Q: The target is Butirosin biosynthesis protein H N-terminal domain-containing protein, from Micromonosporaceae.

Target sequence: MPVQFSGETHGCFSDSLQMAFGDEGPGETVVEVLTGSAFGMYLHHDGRPFFAPIGWNPEKGINSTLDLLGWTCEQTGGSPDEVVRALEKVDDRHRAVAGPVEMGLLPHHPGLGQPIGADHYLVVVGFDGENVVVHDPRAHPYTVLPLEKLLAAWHTETLAYTVPDFNLRTGFRRVREVDTAEAIRRLLPIAADLVAPDASAEAAEGAAKVLDGGLSTYLFFHLADFMVCVGARRRNDAAVVLARYGYPRVAEVLDQQARLIGSMEYPLVAGDYASAAATMRKLAPTFAQLETELRAAVRA

Starting minibinder: NKEEIKKLLWEAFKDAYFGMFAIMLVIPRNPKYTEEDVKEAAEDFFARGDYDIRAHEVGNNFVVVVKEKGRKR

Predicted complex (target, then binder):
């Protein structure tokens, strides 16, 4: 049966994984939370804040989510011949997750075939030997791509984390019966470890200092049109999910983080970097609070 | 021309592509702007940095790629 399209500007790995699960999936919001992406922050050495855990990447998030939900898949990579053979098993009922790919090389996105270091994930729903049919969670359902064009984008040397070229997940299936409440309960100790509260607070304070110095146009848009949106959404989604499954104190801290992060948008657009920096400083102590509540929930 | 193009660049960020070493922007093509006009406007737009900026006409758009100089990749 065909899967319902799910996609948004910045949710590629969780939307792709949910589309691979289909009707048996818990929904893209729950999938994103299970990846652990909401738990911590870091400051890149060039002054860019990221509202994601230190040392985390989508490959780790996907693998953790599969384990938490009792799913497995086959993973192929490193050889284009092997990935082509794996694609022969793919159709609407046997969906694959392709990625990471270099988004700047994907032909259905604007660009000059130039890598930009942007990782991306796609769902393959068809293959005929010459073309793939993909759901691209960045607004492109049923895109038909020549195989050779996908293979050309399926290189990982430009990306910020290590994964083989031609990385493909196929054969998604449940191997344990795990309900969502159990998956969320098992997430708690993992999330507590991801928070890294001293390092996350240091990153928030460092980001505040960057803001105090004024932003380049590059850093301005990194925050205003990327990380503020993503960071606030991840925390809001995590707060809703944690409250739903019986962890209201954890949810309260995540909600506080979502509100603080999201509130920076207008000051940034207004050029009021002092207000944004003050808000970032208020964010810093919330990471210790978050770890405390997560560990308390584990012990309860 | 320069101020009009800078306004389009500002608006394009809602759909920008954020990579680890480059940002990619798309603005609509307009016959009164050359690739050089777009490149020059982008250079002025990103003046608070040392950037390698490229602008190319692709279909009905100008595609602008902004990379900080000295970045590896």

A: All structures and outcomes here come from comparing computed predictions, not from measurement.

Q: In the first round, binder loop residue Phe18 rests against target Phe221, His222, Asp225 and Phe226. Would F18N mature affinity?

A: No, predicted affinity erodes sharply, so the start remains the template. No reliable pose emerges, probably because small, polar asparagine cannot replace a ring in this aromatic patch.

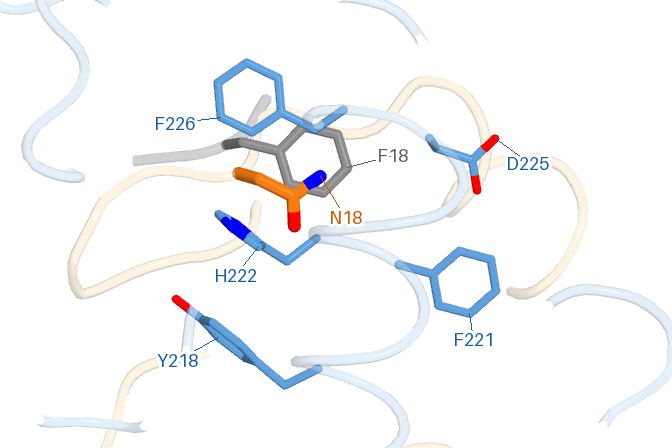
F18N overlaid on the template's pose (old side chain gray, new orange), with target Phe221, His222, Asp225 and Phe226 in blue. Throughout, dashed lines are the polar contacts of just the one model drawn; the text counts only contacts that most of the models share.

Q: The binder's Arg48, in a loop, has no consistent target contact. Does R48L leave binding intact?

A: No, it severely impairs predicted binding, and the binder's placement becomes uncertain. Lost contacts don't explain this.

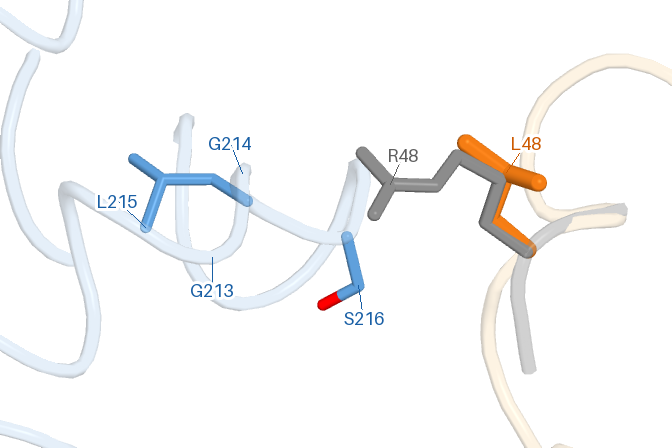
R48L overlaid on the template's pose, near target Gly214, Leu215 and Ser216.

Q: Is binding impaired by R48M, at the same position?

A: Yes, heavily in the prediction, again without a dependable pose. Together, the two swaps suggest this site disfavors hydrophobic side chains.

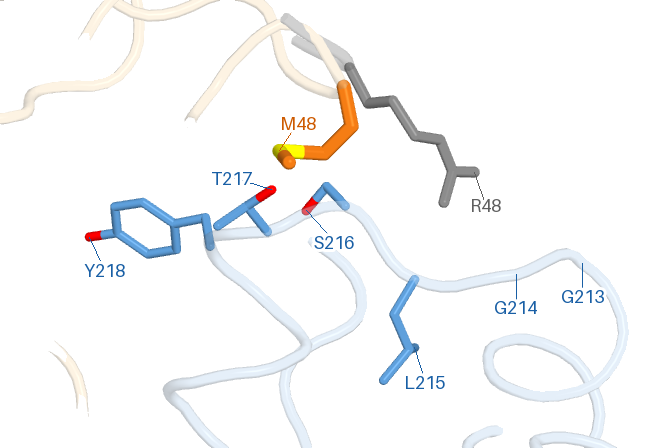
R48M overlaid on the template's pose, near target Leu215, Ser216 and Thr217.

Q: True or false: the R48D variant binds less tightly than the template.

A: False; it is predicted to bind more tightly and becomes the template. Asp48 meets target Ser216 and Thr217, hydrogen-bonding to the latter's backbone and side chain. A short acceptor seems to suit the start of this target helix, a role arginine, leucine and methionine cannot fill.

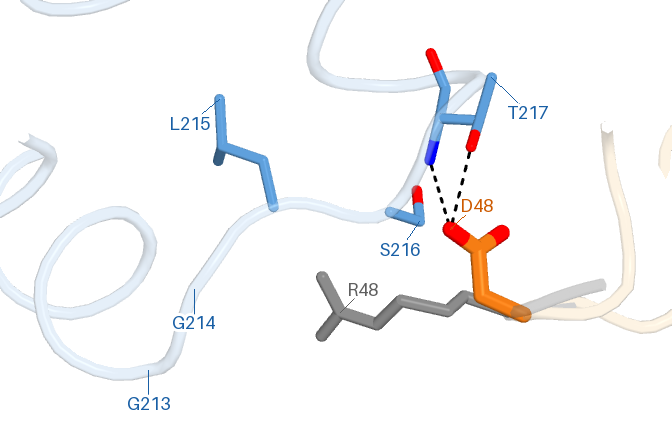
R48D beside target Ser216 and Thr217.

Q: Phe13, in the binder's first helix, touches target Phe221 and Asp225. Is the F13Y variant a poorer binder than the template?

A: Yes, a poorer one as modelled. Tyr13 keeps both partners, and contacts appear elsewhere, including binder Leu25 with target Phe221, so the contacts leave the decline unexplained.

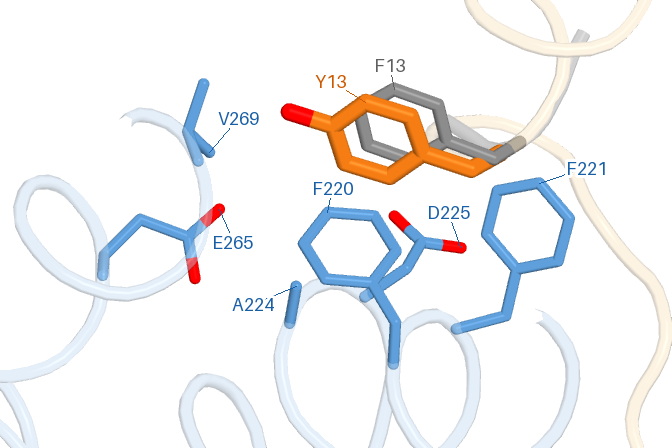
F13Y with target Phe220, Phe221 and Asp225.

Q: Binder loop residue Met20 lies against target Phe50 and Ala160, while its backbone hydrogen-bonds to target Arg48, Ile116 and Gly117. Would M20S mature affinity?

A: No, computed affinity stays flat, and Met20 remains. Serine retains those backbone bonds and hydrogen-bonds to the backbones of target Gly117 and Thr158, perhaps offsetting the lost packing.

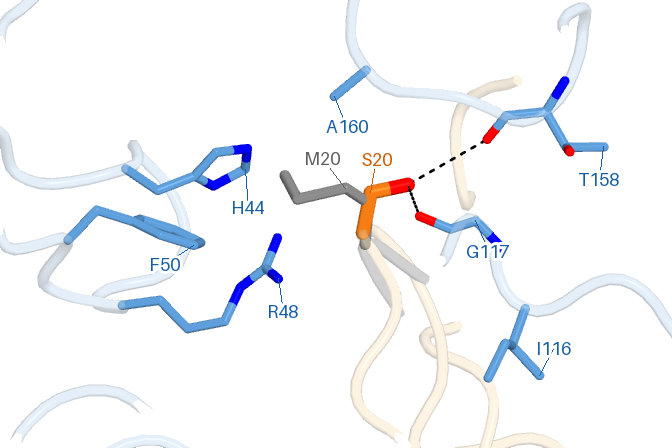
M20S among target Phe50, Gly117, Thr158 and Ala160.

Q: Glu68, on the binder's third strand, sits near the target's similarly charged Asp46. Does E68I leave binding intact?

A: Yes, and predicted binding improves, so the swap joins the template. Ile68 settles against target Tyr218. It likely both relieves repulsion and adds hydrophobic contact.

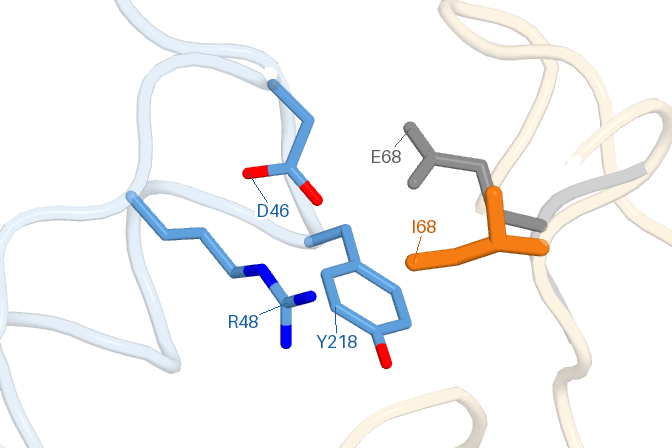
E68I with target Asp46, Arg48 and Tyr218.

Q: Arg54, on the binder's second strand, hydrogen-bonds to target Gln114. Is binding impaired by R54Q?

A: No, modelled binding is preserved, and the template keeps Arg54. Glutamine bonds to the same partner, suggesting the charge is dispensable.

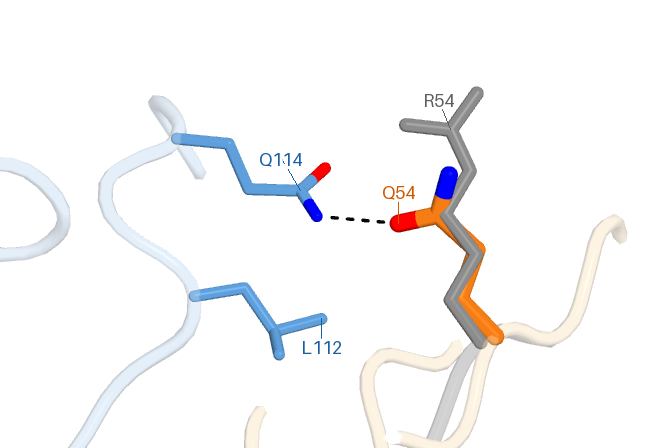
R54Q near target Leu112 and Gln114.

Q: The binder's terminal Arg73 touches target Thr158 and Leu159 and hydrogen-bonds to the backbones of Glu157 and Leu159. True or false: R73W loosens binding.

A: False; predicted binding is roughly equal, so Arg73 stays. Tryptophan only grazes target Gln114, implying that the old tail contacts contribute little.

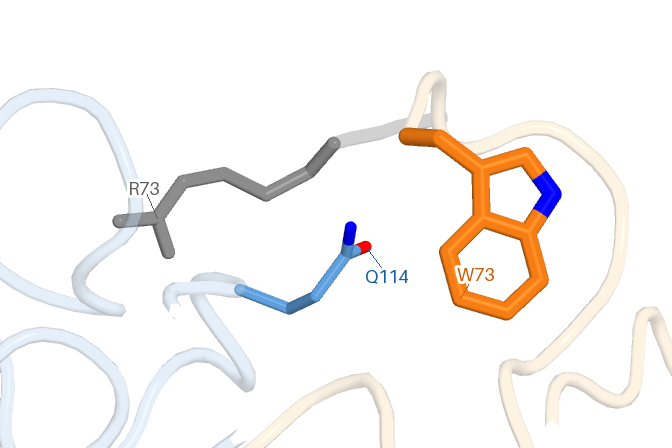
R73W near target Gln114, with the old binder overlaid on the new pose.

Q: Binder Phe13 still contacts target Phe221 and Asp225. Is the F13R variant a poorer binder than the template?

A: No, it is predicted to be a better one and is carried forward. Arg13 lies along target Phe220 and Phe221 and forms a salt bridge with Asp225. Its long chain apparently preserves packing while supplying a charge that phenylalanine and tyrosine lack.

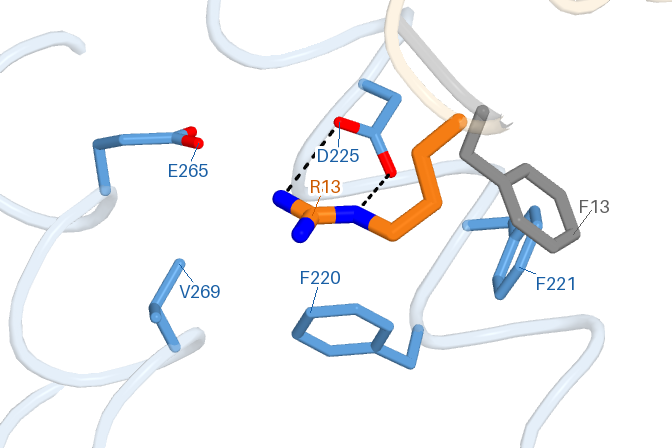
F13R with target Phe220, Phe221 and Asp225.

Q: Phe45, in the binder's second helix, touches target Thr217 and Phe221, with a backbone hydrogen bond to Thr217. Would F45L count as affinity-maturing?

A: Yes, it matures predicted affinity and enters the template. Leu45 keeps both Thr217 interactions but leaves Phe221, which binder Trp10 now reaches again. A smaller side chain may ease crowding there.

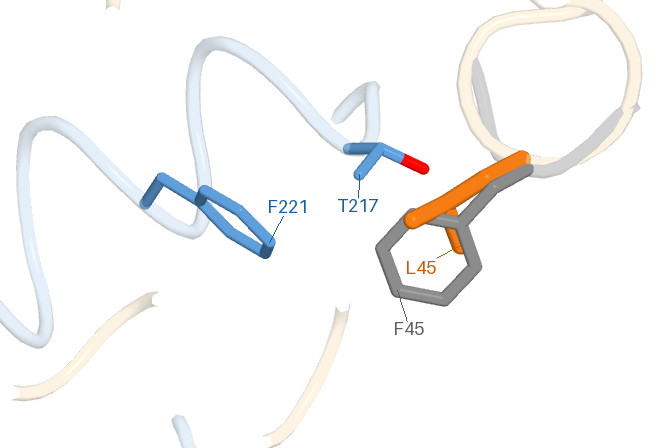
F45L beside target Thr217 and Phe221.

Q: In this template, binder Arg73 has no persistent target partner. Does R73K leave binding intact?

A: Yes, essentially untouched in the prediction, so the swap is not kept. Lysine finds no lasting partner either, consistent with a loose tail.

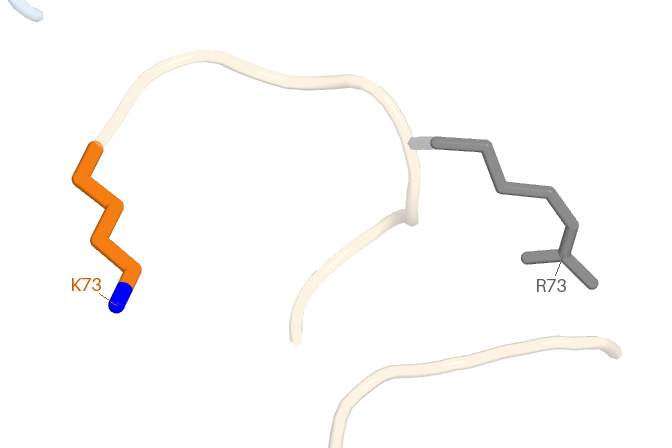
R73K, with the old binder overlaid on the new pose and no target residue close enough to draw.

Q: Binder loop residue Phe21 contacts target Pro115, Ile116, Gly117 and Thr158, pairing backbones with Ile116. Is binding impaired by F21S?

A: No, it is expected to be preserved, and Phe21 stays. Serine maintains the pairing and hydrogen-bonds to the backbones of target Ile116 and Gly117, which may compensate for the missing ring.

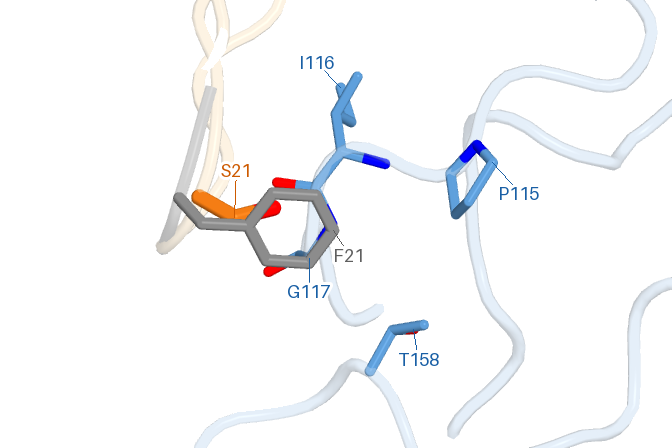
F21S with target Pro115, Ile116, Gly117 and Thr158.

Q: Trp10, in the binder's first helix, leans on target Phe220 and Phe221. Is the W10F variant a poorer binder than the template?

A: No, an equivalent one as modelled, so the template is unchanged. Phenylalanine reaches both partners, suggesting a smaller ring suffices.

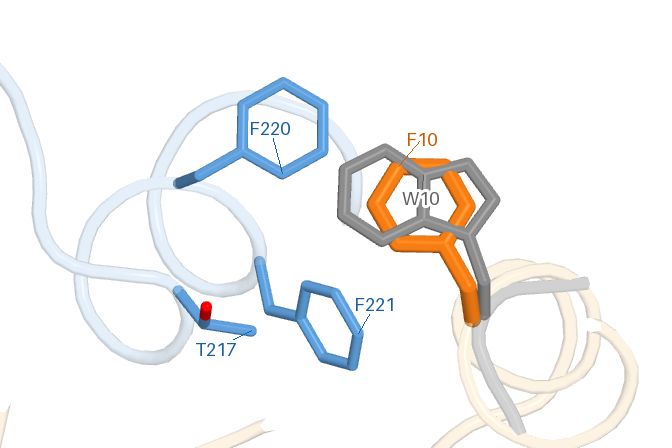
W10F near target Phe220 and Phe221.

Q: Which design comes out best overall?

A: The one carrying F13R/F45L/R48D/E68I. It is predicted to bind far better than the start, with a confidently modelled interface.

Final sequence: NKEEIKKLLWEARKDAYFGMFAIMLVIPRNPKYTEEDVKEAAEDLFADGDYDIRAHEVGNNFVVVVKIKGRKR

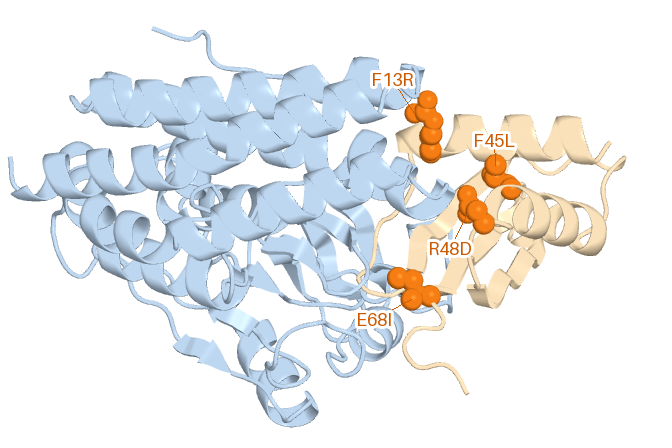
The final complex, with the target pale blue, the binder pale orange and the swapped side chains as orange spheres.

Q: What does this target want from a binder?

A: The predictions favor hydrophobic packing around the target's Thr217 to Phe226 stretch, with well-placed polar partners. On the binder, that means aromatic Phe18, tryptophan or phenylalanine at 10, leucine at 45 and isoleucine at 68, plus Asp48 for target Thr217 and Arg13 for target Asp225.

Binder residues 20 to 22 pair with the target backbone at Ile116 and Gly117, and serine is tolerated at either 20 or 21. Binder Tyr17 also contacts target His109 and Pro110, though no round tests it. Positions 54 and 73 accept the swaps tried.

The predictions disfavor asparagine at binder position 18, leucine or methionine at 48, tyrosine at 13, and an acidic residue at 68 beside target Asp46.